# A minibinder on a snapalysin family metalloprotease

The binder covered a long stretch of a snapalysin family zinc-dependent metalloprotease from Lentzea, running from an exposed strand, past a pocket and over a proline-rich loop, to the face of a helix. The starting design had 71 residues, arranged as a long N-terminal loop and a pair of helices. All structures and effects on binding described here were computed, and none was measured.

Target sequence: MFLRKTTAVLAVAAALSTGFVGTAHAARTLLYNSTGAAQYDKEIEAAAAVWNSNVKNVQMRKARAGERANFTIVADPGWPRAQPTTLGNGKIWMGKQAIDQGYNITRIAAHEIGHILGLPDVKPGPCSSLMSGSTGGVSCTNPVPNAAEKSRVERNFAGTAKADLATVEDAA

Starting binder sequence: QYRPGRVYGWGEITAEENERVFDAEEAELEEEIRNAETEEERALYEKYLRIFREMTEEWRAFVAKWRRERQ

The binder's loop ran along target strand R81 to T85 and placed its W10 in the pocket, among target residues including W79, Y103 and H111. The binder's helices covered the target's P120 to P126 loop and its helix from A147 to R155. Each variant made one swap in the best design so far and was compared with it.

## The N-terminal loop and the turn between the helices

The first swap, V7L, lengthened a binder side chain that rested against R81 and Q83 on the target strand. Predicted affinity was about the same. Leucine kept those neighbors and reached target W93, while binder N18 lost its hydrogen bond to the backbone of target D121. The extra reach brought no net benefit, and valine stayed.

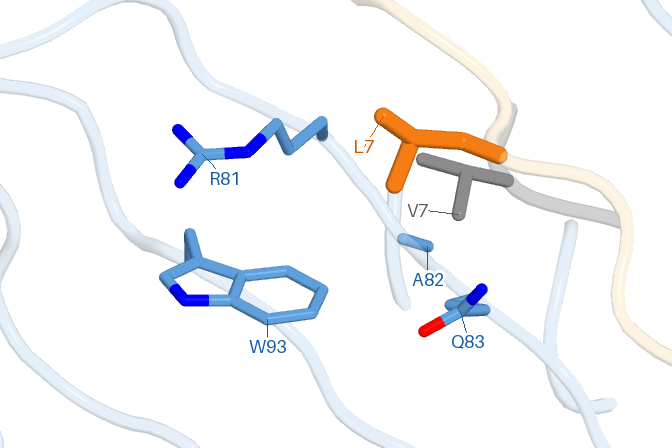
The V7L swap beside target R81, Q83 and W93, with the old side chain gray, the new one orange and target residues blue. Here and below, any dashes link polar atoms that lie close in one sampled model; only those that persist from model to model count as bonds in the text.

I13K put a positive charge where the binder's isoleucine touched target D121. The calculation had no real preference, so the swap was not kept. Lysine lay against target K123 and formed no salt bridge with D121, which may be why its charge did not help. Binder A15 gained contact with target P124, and the N18 bond to D121 was again lost.

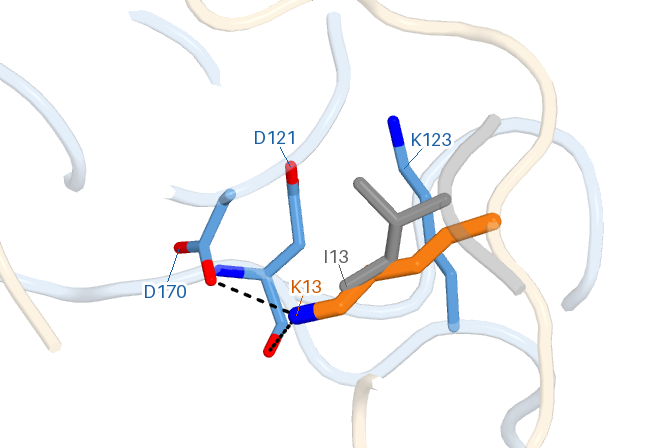
The I13K swap with target D121, K123 and D170.

Between the binder's helices, A36S added a hydroxyl to a residue with no lasting target contact. The variant ranked level with the starting design and was set aside. Serine made no steady contact either, so the target probably had little chance to sense the difference.

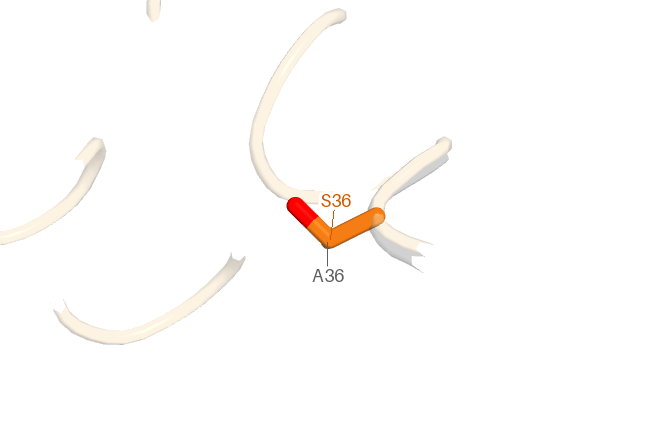
The A36S swap, with the old binder laid onto the new pose and no target residue close enough to draw.

R6M removed the charge from a binder residue that only grazed target A82, Q83 and P84. The predicted effect was neutral. Methionine brushed the same residues just as lightly, suggesting that this side chain contributed little. Arginine was retained.

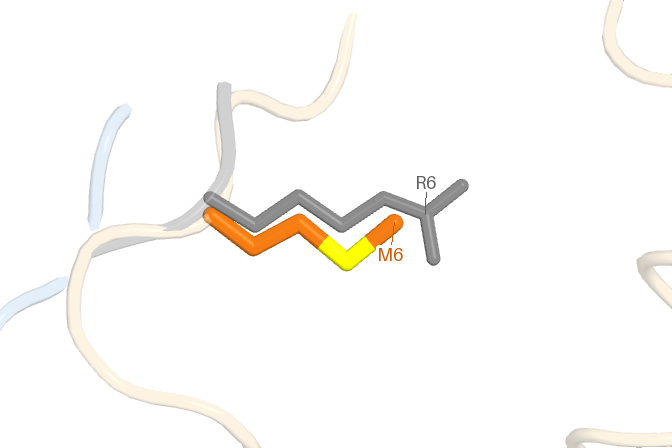
The R6M swap, with no target residue near enough to draw.

## The second helix

L44F placed an aromatic ring at a binder position where leucine had no consistent target contact. This variant came out behind in the prediction and was dropped. The ring found target F20, but binder E25 lost its salt bridge to target R155, and binder N18 its bond to the target D121 backbone. The bulkier group may have shifted how the helices sat, costing more than the new contact supplied.

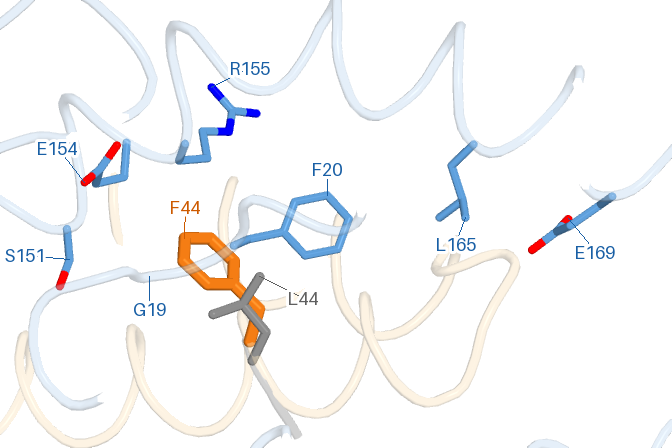
The L44F swap among target residues including F20, S151, E154 and R155.

Farther along the helix, F62I replaced the binder ring that lay across target P124, G125 and P126. Predicted affinity was far lower, and phenylalanine stayed. Isoleucine reached only P126. In the binder's loop, Y2 also lost its hydrogen bond to the backbone of target H115, and the W10 backbone lost one to target S134. Proline rings and glycine offer a shallow surface that suits a flat aromatic face, and a shorter, branched side chain probably could not cover it.

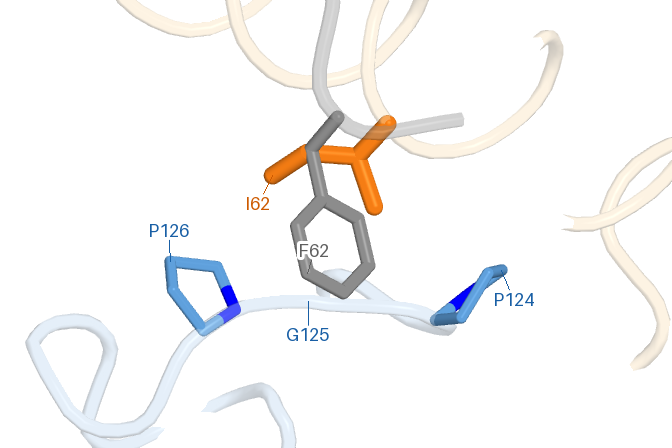
The F62I swap over target P124, G125 and P126.

## Along the N-terminal loop

Just before the binder's first helix, T14D introduced a negative charge where threonine made only glancing contact with target K123. The swap was strongly favored by the calculation, and this variant became the best design so far. Aspartate still only skimmed K123, although neighboring binder I13 now touched target T135. These contacts did not explain so large a gain. The carboxylate may have been attracted to the lysine at a distance, or settled the junction of loop and helix, where a negative charge suits the helix dipole.

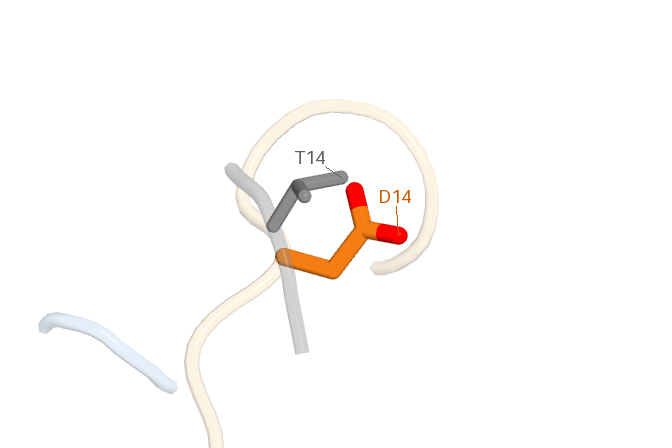
The T14D swap, with no target residue within drawing range.

With D14 in place, Q1M changed the binder's first residue, which had no stable contact with the target. The ranking was essentially unchanged. Methionine found no partner either, as might be expected at a loose chain end, and was not adopted.

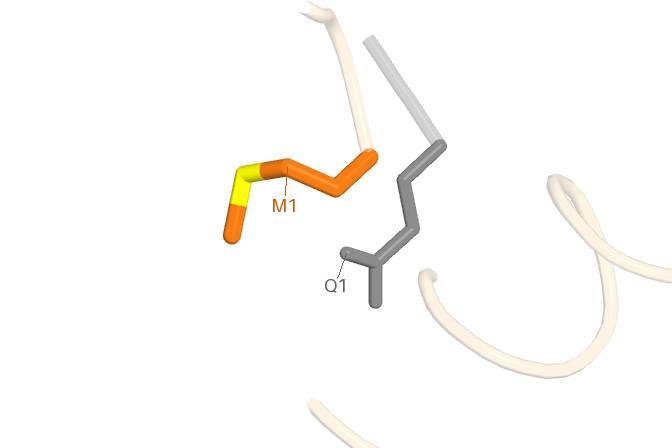
The Q1M swap, with no target residue close enough to show.

P4L exchanged a rigid binder proline, here only lightly touching target P84 and T85, for a more flexible residue. Neither version came out ahead in the prediction, so proline remained. Leucine settled against target T85 and T86, but contact with these small polar residues apparently offered little.

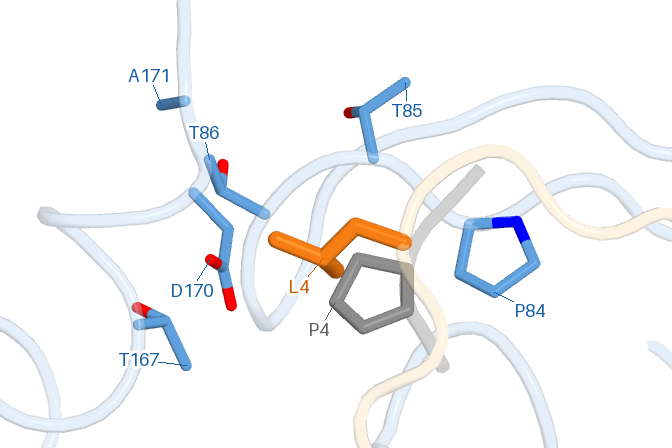
The P4L swap near target residues including P84, T85 and T86.

Binder Y8 leaned on target P84 and H115 and formed a backbone hydrogen bond with target A82. Y8F removed its hydroxyl. Predicted affinity held steady, and the swap was not carried forward. Phenylalanine preserved all these interactions, which suggested that the hydroxyl was dispensable.

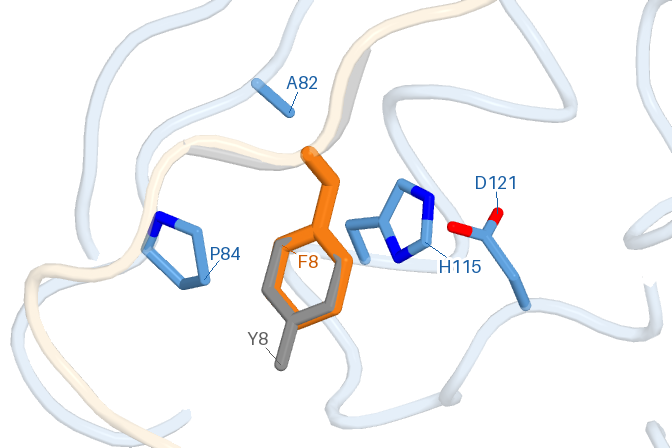
The Y8F swap with target A82, P84, H115 and D121.

D14S replaced the binder's aspartate, at the fringe of target K123, with a small neutral residue. The predicted effect was negative, so aspartate was kept. Serine grazed K123 and P124. Binder G11, E12 and A15 gained target contacts, but I13 left target T135, V63 left target P124, and N18 lost its bond to target D121. Serine, threonine and aspartate can all cap a helix, so aspartate's advantage over both more likely came from its charge.

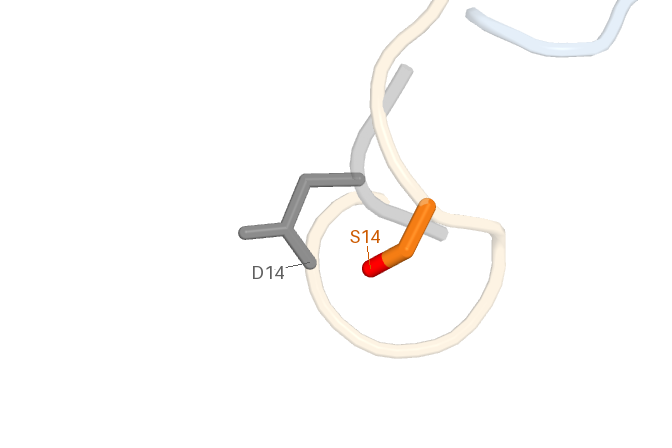
The D14S swap, with no target residue near enough to appear.

## The helices and the adjoining loop

In the binder's second helix, M55Q put an amide where methionine rested on target A148. The variant ranked lower and was discarded. Glutamine still touched A148 and added a hydrogen bond to target N146, while binder D14 gained a backbone bond with target K123. An alanine methyl suits a nonpolar partner, and the new bonds may not have repaid the cost of taking an amide out of water.

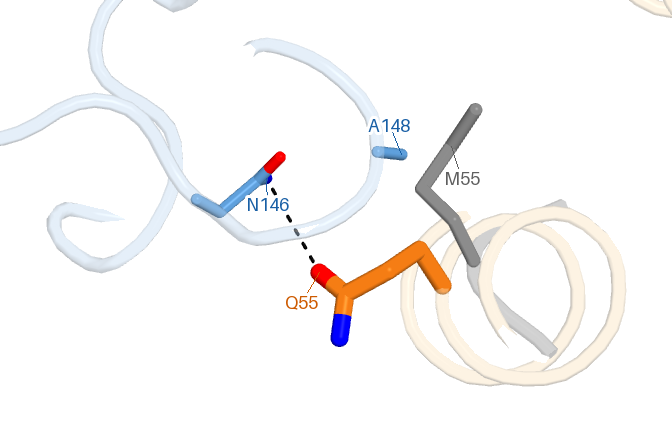
The M55Q swap beside target N146 and A148.

I13P stiffened the binder's loop at a residue that now touched target K123 and T135. It made no appreciable difference to predicted affinity, and isoleucine stayed. Proline contacted target P124 and T135, binder D14 gained the backbone bond with K123, and binder V63 lost touch with P124. This position seemed to tolerate quite different side chains.

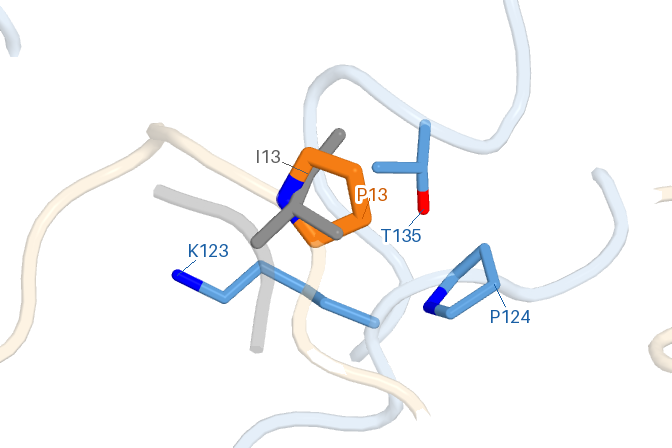
The I13P swap with target K123, P124 and T135.

In the binder's first helix, E25W substituted a large ring for a glutamate that formed salt bridges with target R152 and R155. The calculation rated the two about equally, and glutamate was retained. Tryptophan lay against target P120 and R152, perhaps making up in buried surface for the lost charge pairing. Binder L29 also lost contact with R155, and binder W10 its backbone-to-backbone bond with target S134.

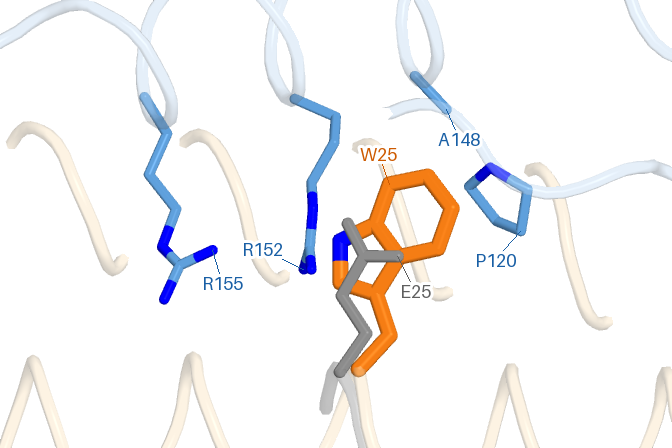
The E25W swap with target P120, A148, R152 and R155.

N18T shortened a binder residue that touched target V122 and hydrogen-bonded to the backbones of target D121 and K123. Predicted affinity was higher, and the swap was kept. Threonine held on to V122 and K123 but gave up D121. Binder D14 and A15 gained backbone bonds with K123, and A15 met target P124, while V63 left P124 and W10 lost its backbone-to-backbone bond with target S134. The smaller residue may have let the start of the helix sit closer to the target loop.

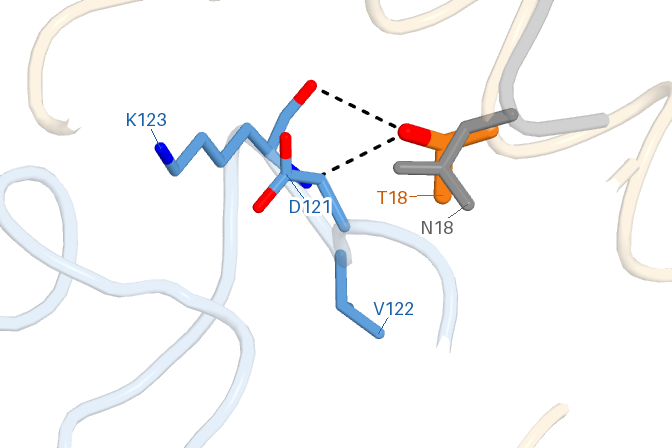
The N18T swap against target D121, V122 and K123.

## The interface as a whole

The best design overall carried T14D and N18T. It ranked far higher than the start, and its interface was predicted with confidence.

Final binder sequence: QYRPGRVYGWGEIDAEETERVFDAEEAELEEEIRNAETEEERALYEKYLRIFREMTEEWRAFVAKWRRERQ

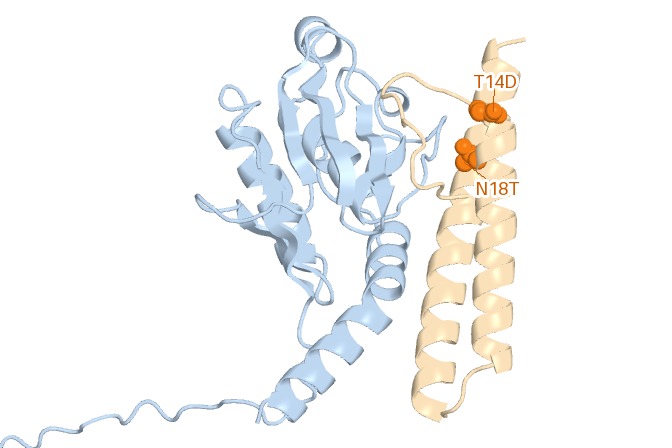
The final complex, with the target pale blue, the binder pale orange and the side chains that differ from the start as orange spheres.

The predictions favored a binder that gripped the target's V122 to P126 loop, with aspartate at binder position 14, threonine at 18 and a broad aromatic ring at 62. Nonpolar methionine was preferred at binder position 55, over target A148. Binder position 8 accepted either tyrosine or phenylalanine, and 25 either glutamate or tryptophan. Binder W10 in the pocket, and F22, W59 and W66 on the target loop, made persistent contacts but were never varied.

The swaps tried at binder positions 1, 4, 6, 7, 13 and 36 mattered little. The calculation argued against a smaller branched residue at 62, an amide at 55, a neutral hydroxyl side chain at 14 and an added ring at 44.